A helix-borne tyrosine marks this site on tRNA uridine(34) hydroxylase, where it forms hydrogen bonds with two side chains of the starting binder, a 124-residue nanobody. All structures and binding changes described here are computational predictions, and none has been confirmed by measurement.

Target sequence: MNERITILSAYSFVNIIEPANLIPKLLLVGKKKYIRGTILLANEGFNSSFSGSYENVNIVLKQLIALTGSKDVNVKINYSPVHPFQKLKVRLKREIIAMNVKDLNVDVFKGHYIEPKDWDEFITKQNVILIDTRNEYEIDIGTFKSAINPRTETFKQFPAWVQQNHALLQGKKIAMFCTGGIRCEKSTSLLKSIGYNEVYHLKGGILQYLEDTHNKNNLWQGKCFVFDDRRAVADDLYPAEGYWLHR

Starting nanobody: DVQLVESGGGLVQPGGSLRLSCAYSGSIYNILLMDWYRQAPGKERELVAGIFKSGSSYADSTNYADSVKGRFTISRDSAKNTVYLQMNSLKPEDTAVYYCNAFAIGRSGAGDYWGQGTQVTVSS

The predicted pose of the binder on its target:
């Protein structure tokens, strides 16, 4: 038995008119179902990661979908021997993933998905530039072979890095990736919006790639950072040894 | 208005195989979660397997009860509006009515839907 607690990560870009009104409802159902984790709400959608029993995380997800009216939700399930969160937080944010680019519309400007099974072939092609859109502290513990590190401390710094590196990117196919995919929804949209045409991202992010390829030769090196008490997962998506956050 | 119809149940000897189907229809924008449950006479209904249909960013995610892991496989054919449960190495303990459950977004919003069930009997 190598799994005990279900960890559910879900995001959706969906218009939520008054997202603050959802906070009490989500806190109530989440506490009643013994869920720990974080649910971020904004006018642009929701971004969440929470843990509990399989049935209880599904109840909270169903309520989250019903309350937001989302019609398309990106969901990823993982497992841990214990809860990787201490408590339930439901927070109002200006952005569910902050890039701080005014008037960016991820539905209008879309990058092209690359499936995990096709990723290694794609990123090794001539004229493909591979960019890790995560921050430096995440990249330090693991990344894809030959990925460019923008050396950002926060995702809000990524647009400036793009502006400063136009010459590097010009005329290239640009492949981007992040942990679960949400940052790349915005980073590919940014590049498309400023005139780059050949913009691609890893479908489902690093976590889906590792799930699909972990027992095969692949191009991933190291561990994958996650934003909870586990701090990192290994190639098999179990918590990486020695990374658990000290309390 | 979402409807679920299970099929593929029947009588089988221990060690045998069956494939259950759950066909869904109606005014559906999206099916997000399909679960198979089972209930033996006099017992509580229990989860057997589930499948999440992710958005464009994720592949489907599956979950199995410990008692069926390695023997049962859940899969989806969206072109046929059908979810399957392939049941291999069947045991007498697998005897139950099997129910399909869907969490779906339809014309009236999100909701849970249940099929009527299909009998699986594993006789020894």
């Amino acid at each position: 038995m190598n799994e005990r607690i279900t960890i559910l990560s879900a995001y959706s870009f969906v218009n939520i008119i008054e997202p603050a009104n959802l906070i009490p409802k989500l806190l109530l159902v989440g506490k009643k179902k013994y869920i720990r984790g974080t649910i971020l709400l904004a006018n642009e959608g929701f971004n969440s990661s929470f843990s509990g029993s399989y049935e209880n995380v599904n109840i909270v997800l169903k309520q989250l979908i019903a309350l937001t009216g989302s019609k398309d939700v990106n969901v990823k399930i993982n497992y841990s021997p214990v809860h990787p969160f201490q408590k339930l937080k439901v927070r109002l944010k200006r952005e569910i993933i902050a890039m701080n680019v005014k008037d960016l519309n991820v539905d209008v400007f879309k990058g092209h998905y690359i499936e995990p099974k096709d990723w290694d072939e794609f990123i090794t092609k001539q004229n493909v530039i591979l960019i890790d859109t995560r921050n430096e502290y995440e990249i330090d513990i693991g990344t894809f072979k030959s990925a460019i590190n923008p050396r950002t401390e926060t995702f809000k710094q990524f647009p400036a890095w793009v502006q400063q590196n136009h010459a590097l990117l010009q005329g290239k196919k640009i492949a981007m990736f992040c942990t679960g995919g949400i940052r790349c929804e915005k980073s590919t949209s940014l590049l498309k919006s400023i005139g780059y045409n050949e913009v691609y991202h890893l479908k489902g992010g690093i976590l889906q790639y590792l799930e699909d390829t972990h027992n095969k030769n692949n191009l991933w090196q190291g561990k994958c950072f996650v934003f909870d008490d586990r701090r990192a997962v290994a190639d098999d998506l179990y918590p990486a040894e020695g990374y658990w956050l000290h309390r | 208005d979402v409807q679920l119809v299970e099929s593929g149940g029947g009588l089988v000897q221990p060690g045998g195989s069956l494939r259950l189907s759950c066909a869904y229809s109606g005014s559906i924008y999206n099916i997000l979660l399909m679960d198979w449950y089972r209930q033996a006479p006099g017992k509580e209904r229990e989860l057997v397997a589930g499948i999440f249909k992710s958005g464009s960013s994720y592949a489907d995610s599956t979950n199995y009860a410990d008692s069926v892991k390695g023997r049962f496989t859940i899969s989806r054919d969206s072109a046929k509006n059908t979810v399957y449960l392939q049941m291999n190495s069947l045991k007498p303990e697998d005897t139950a009515v099997y129910y399909c459950n869907a969490f779906a977004i339809g014309r009236s919003g999100a909701g849970d839907y249940w099929g009527q069930g299909t009998q699986v009997t594993v006789s020894s």

Residues are numbered sequentially along each chain, without an antibody numbering scheme. The tyrosine is target Y54, and its partners are binder D35 and N63. The nanobody's CDR2 loop lies along the target strand running from N74 to I77, while CDR1 and CDR3 meet the helix bearing target N58, K62 and I65 and the loop beyond it. Each step makes one replacement in the baseline, the best design so far.

## Step 1: G55S

Binder G55, in CDR2, shares a backbone hydrogen bond with target V73. In our computational screen, G55S is predicted to leave binding about the same. The serine finds no stable partner, and binder S54 and S56 lose their hydrogen bonds to the target. Binder D112 settles against target K62, which may compensate. Glycine is retained.

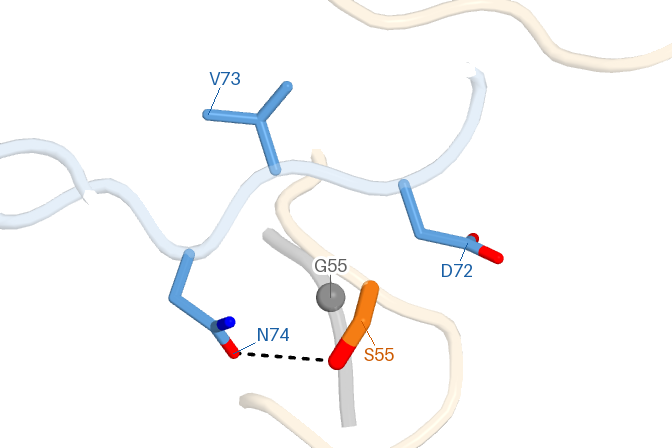
G55S near target D72, V73 and N74, with the old residue in gray, the new one in orange and the target's residues in blue. Each close-up shows one of several predicted models, with close polar atoms joined by dashes; the text counts only contacts that most of the models share.

## Step 2: D112E

In CDR3, binder D112 forms a salt bridge with target K62. According to the prediction, the D112E variant binds much as the baseline does. The longer acid preserves the bridge, although the nanobody moves and its G55 and S56 lose contacts. Charge seems to matter more here than reach, and aspartate stays.

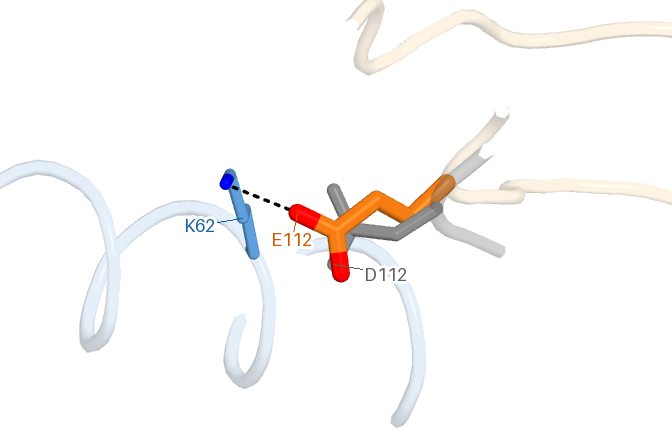
D112E beside target K62.

## Step 3: G50N

Binder G50, in CDR2, only grazes target Y54. Once G50N is introduced, the modelled interaction weakens. The variant cannot be placed reliably on the target, so its contacts are unknown. The space beside the tyrosine may be too tight for a side chain, and the replacement is dropped.

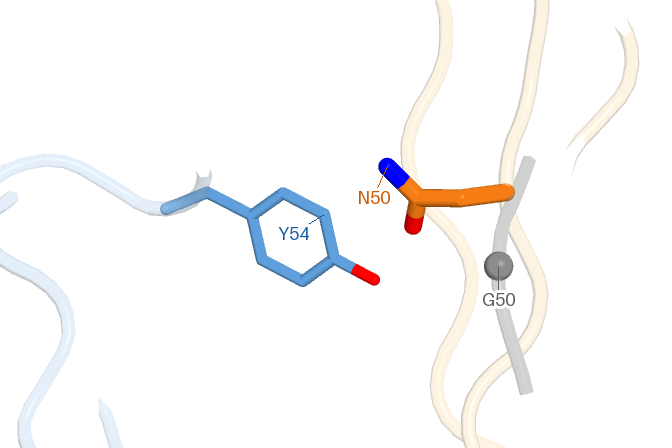
G50N beside target Y54.

## Step 4: F103G

The ring of binder F103, in CDR3, rests against target K62 and I65. F103G removes this side chain entirely, and it severely impairs predicted binding. No dependable arrangement of the complex emerges. The ring probably supplies an important nonpolar cover for the isoleucine and the lysine's hydrocarbon stem. Phenylalanine is kept.

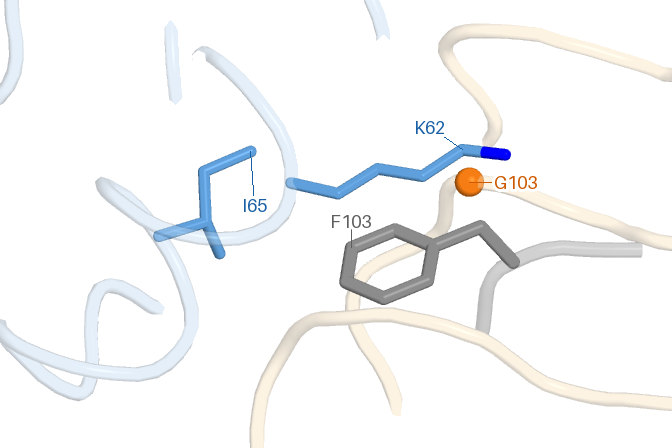
F103G with target K62 and I65.

## Step 5: Y58G

Binder Y58, in CDR2, touches target Y11, N74, V75, K76, G180 and G204, and hydrogen-bonds to the G180 backbone. In simulations of the complex, the Y58G variant binds about as favorably as the baseline. The nanobody repositions, leaving the glycine only brushing target D212. Binder S54 trades its bond to the target V75 backbone for one to target E211, while binder L32 and F52 each lose a contact. The rearrangement may offset the missing ring, so a richly connected residue need not be indispensable. The baseline keeps Y58.

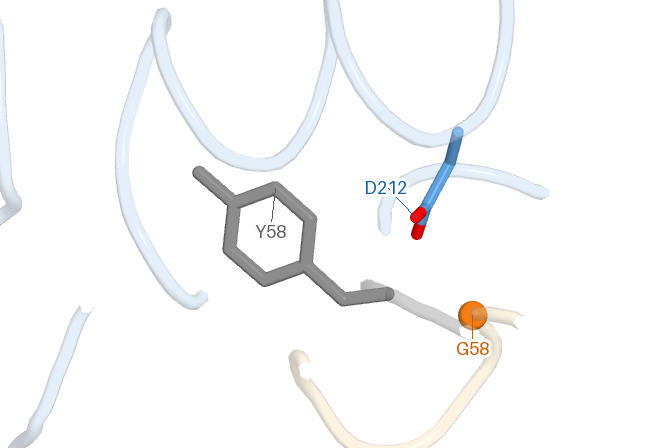
Y58G near target D212, with the old binder laid onto the new pose.

## Step 6: F103W

F103W enlarges the binder ring that lies against target K62 and I65. The screen predicts weaker binding. The position of this variant is uncertain, but its penalty is smaller than that of glycine. An aromatic ring may preserve some of the function, with tryptophan too bulky to fit well. It is not adopted.

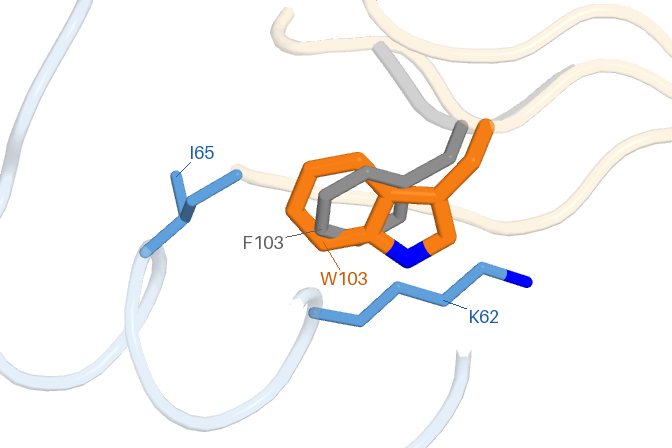
F103W with target K62 and I65.

## Step 7: F52L

Binder F52, in CDR2, spans target helix and strands, contacting L8, Y54, N58, L61, V75 and I77. According to the prediction, the F52L variant binds better than the baseline. Leucine touches only target V75 and I77, and the bonds from binder D35 to target Y54 and from binder S56 to target Y113 disappear. These losses do not explain the gain, though a smaller hydrophobic group may sit with less strain. F52L enters the baseline.

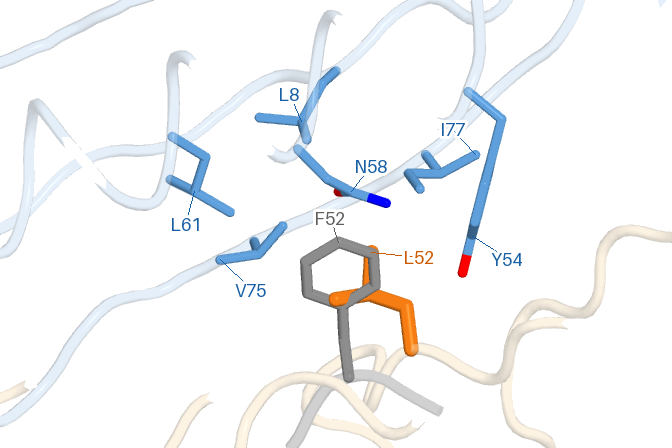
F52L among target L8, Y54, N58, L61, V75 and I77.

## Step 8: L33M

In CDR1, binder L33 leans on target N58. With L33M introduced, the computed interaction persists essentially unaltered. Methionine reaches target L61 and K62 as well, but the cost of ordering its flexible chain may cancel the benefit. Leucine remains.

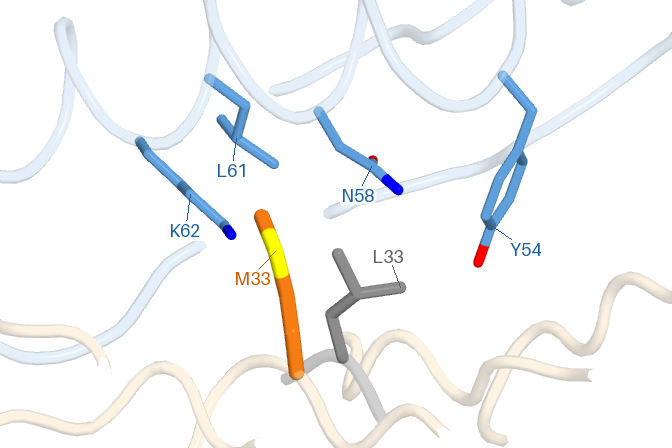
L33M near target Y54, N58, L61 and K62.

## Step 9: D112E

Binder D112 now lies against target K62 as well as pairing with its charge. Tried in this background, D112E does not appreciably move predicted binding. Glutamate keeps the salt bridge without the additional packing, which again suggests that either acid serves. The baseline is unchanged.

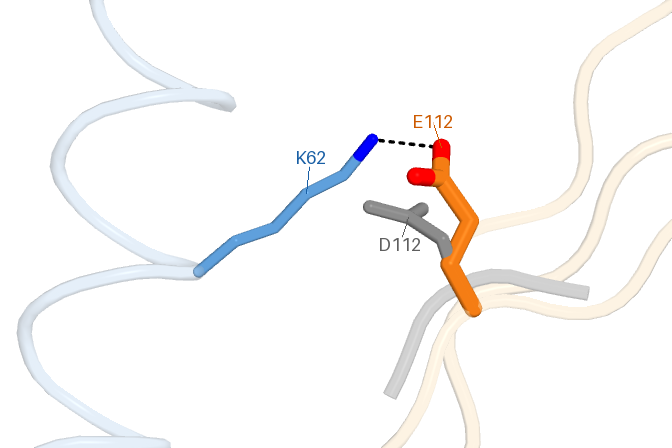
D112E and target K62.

## Step 10: F103R

F103R puts a positive charge in place of the binder ring covering target K62 and I65. In simulations, the variant binds far less favorably than the baseline, and it adopts no trustworthy orientation. Arginine is probably both a poor cover for the isoleucine and an unwelcome neighbor for the lysine. Phenylalanine stays.

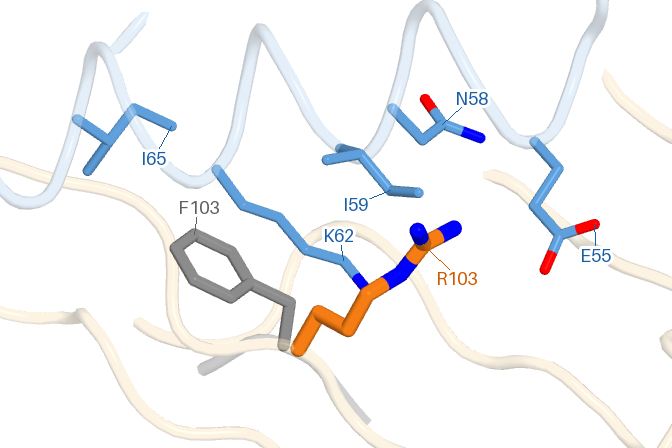
F103R near target E55, N58, I59, K62 and I65, with the variant laid onto the earlier design's pose.

## Step 11: L32F

Binder L32, in CDR1, contacts target I65. In our screen, L32F is predicted to strengthen binding. The ring keeps I65 and extends to target V73, while binder S56 gains a contact with target K203. A larger nonpolar group plausibly fills the space between the helix and the following loop more completely. L32F joins F52L in the baseline.

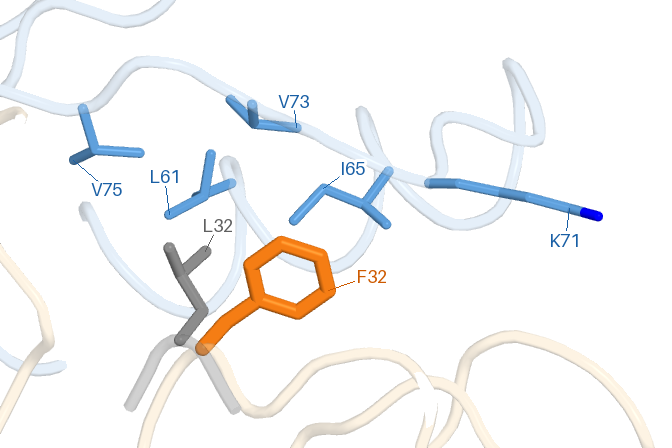
L32F among target L61, I65, K71, V73 and V75.

## Step 12: G50L

G50L places a hydrophobic side chain where binder G50 makes only glancing contact with target Y54. The prediction has this variant binding far worse than the baseline, with no reliable model of the complex. Since polar asparagine is also disfavored, the likely cause is lack of room, or a backbone shape that needs glycine. G50 is retained.

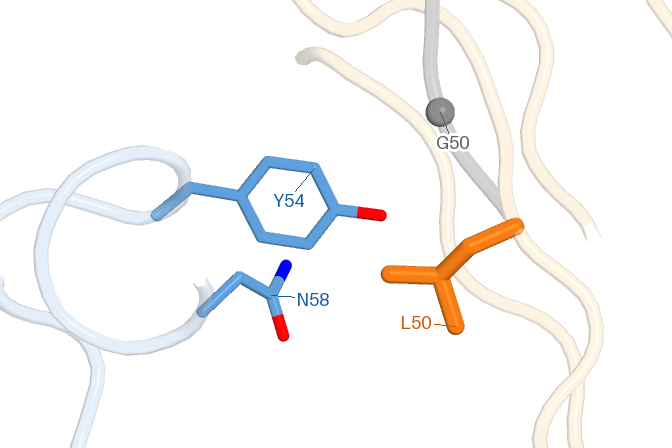
G50L near target Y54 and N58.

## Step 13: G55S

In the current baseline, binder G55 makes its backbone hydrogen bond with target V75. Once G55S is introduced, the modelled interaction stays about as strong. This time the serine bonds to target D72 and the V73 backbone, and its own backbone bonds to target K203, while binder S56 loses its packing against that lysine. Exposed hydrogen bonds largely replace bonds to water, which may explain the lack of gain. Glycine is kept.

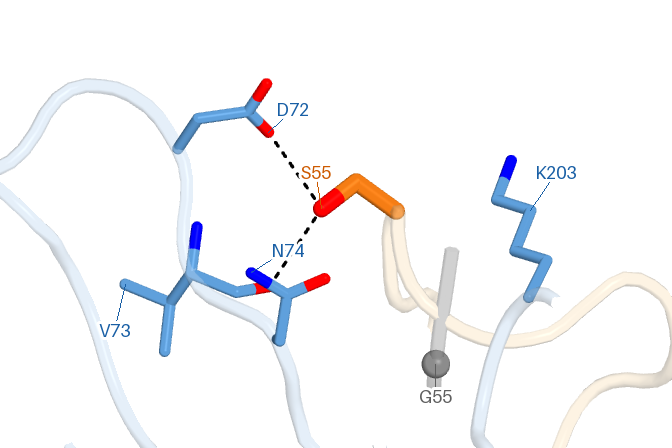
G55S near target D72, V73, N74 and K203, with the old binder laid onto the new pose.

## Step 14: L33T

L33T shortens the binder side chain that meets target N58, and it greatly impairs predicted binding. Threonine only skims target K62, and binder S56 loses its packing against target K203. Because methionine is tolerated, the position appears to need a nonpolar chain long enough to reach the helix. Leucine stays.

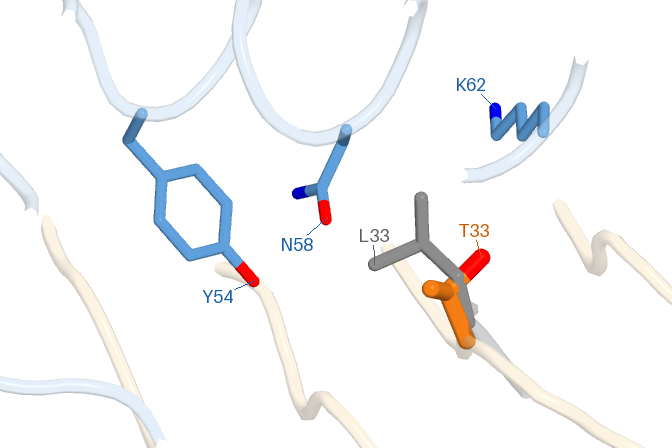
L33T near target Y54, N58 and K62.

## Step 15: Y29H

Binder Y29, in CDR1, lies against target K71. In simulations, the Y29H variant binds about as favorably as the baseline. Histidine holds the same contact, suggesting that either flat ring suits the lysine's stem. The replacement is not carried forward.

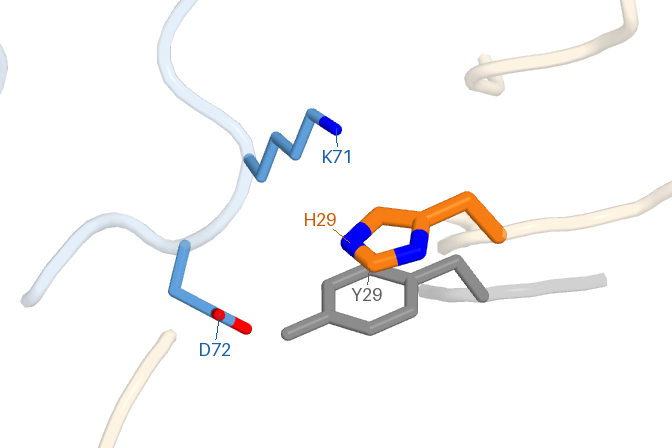
Y29H near target K71 and D72.

## Step 16: S56D

Binder S56, in CDR2, touches target K203 and hydrogen-bonds to it through the backbone. The screen predicts that S56D strengthens binding. The nanobody adjusts its position, and the aspartate rests against target Y113 while its backbone bonds to target N74. Binder N30 gains a hydrogen bond to target D72, binder S57 gains one to target Y11, and binder S54 closes on target V75. The new charge lies near the like-charged target D72, so the benefit probably comes from the overall reseating. S56D is adopted.

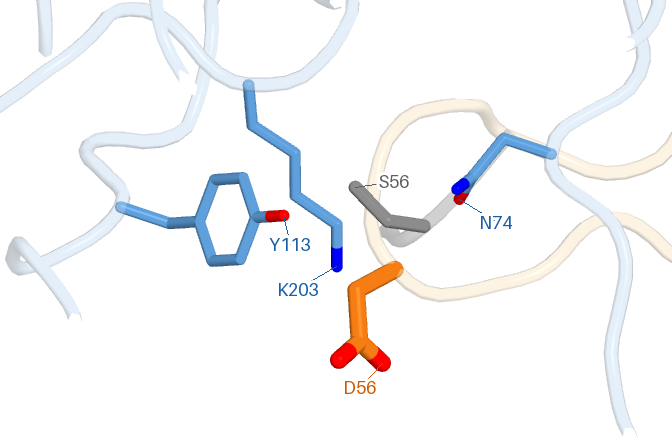
S56D near target N74, Y113 and K203, with the old binder laid onto the new pose.

## The resulting design and its target

The best design is L32F+F52L+S56D. It is predicted to bind far better than the starting nanobody, with moderate confidence in the modelled interface.

Final sequence: DVQLVESGGGLVQPGGSLRLSCAYSGSIYNIFLMDWYRQAPGKERELVAGILKSGDSYADSTNYADSVKGRFTISRDSAKNTVYLQMNSLKPEDTAVYYCNAFAIGRSGAGDYWGQGTQVTVSS

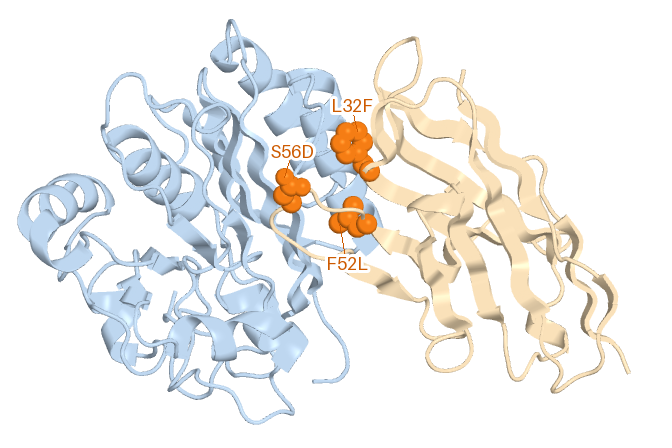
The final complex, with the target in pale blue, the binder in pale orange and the side chains that differ from the start as orange spheres.

The predictions favor closely sized nonpolar side chains over the target's helix and adjacent strand: phenylalanine at binder 103 against target K62 and I65, phenylalanine at 32 between target I65 and V73, leucine at 52 against target L61, V75 and I77, and leucine or methionine at 33 against target N58.

Around these, the models favor aspartate over serine at binder 56 and accept either acid at 112, opposite target K62. Binder S57 bonds to target Y11, N74, E185 and G204, although its importance is untested. Binder positions 29, 55 and 58 tolerate the replacements tried. The choices predicted to harm binding are asparagine or leucine in place of binder G50, a short polar residue at 33, and the removal, enlargement or positively charged replacement of the ring at 103.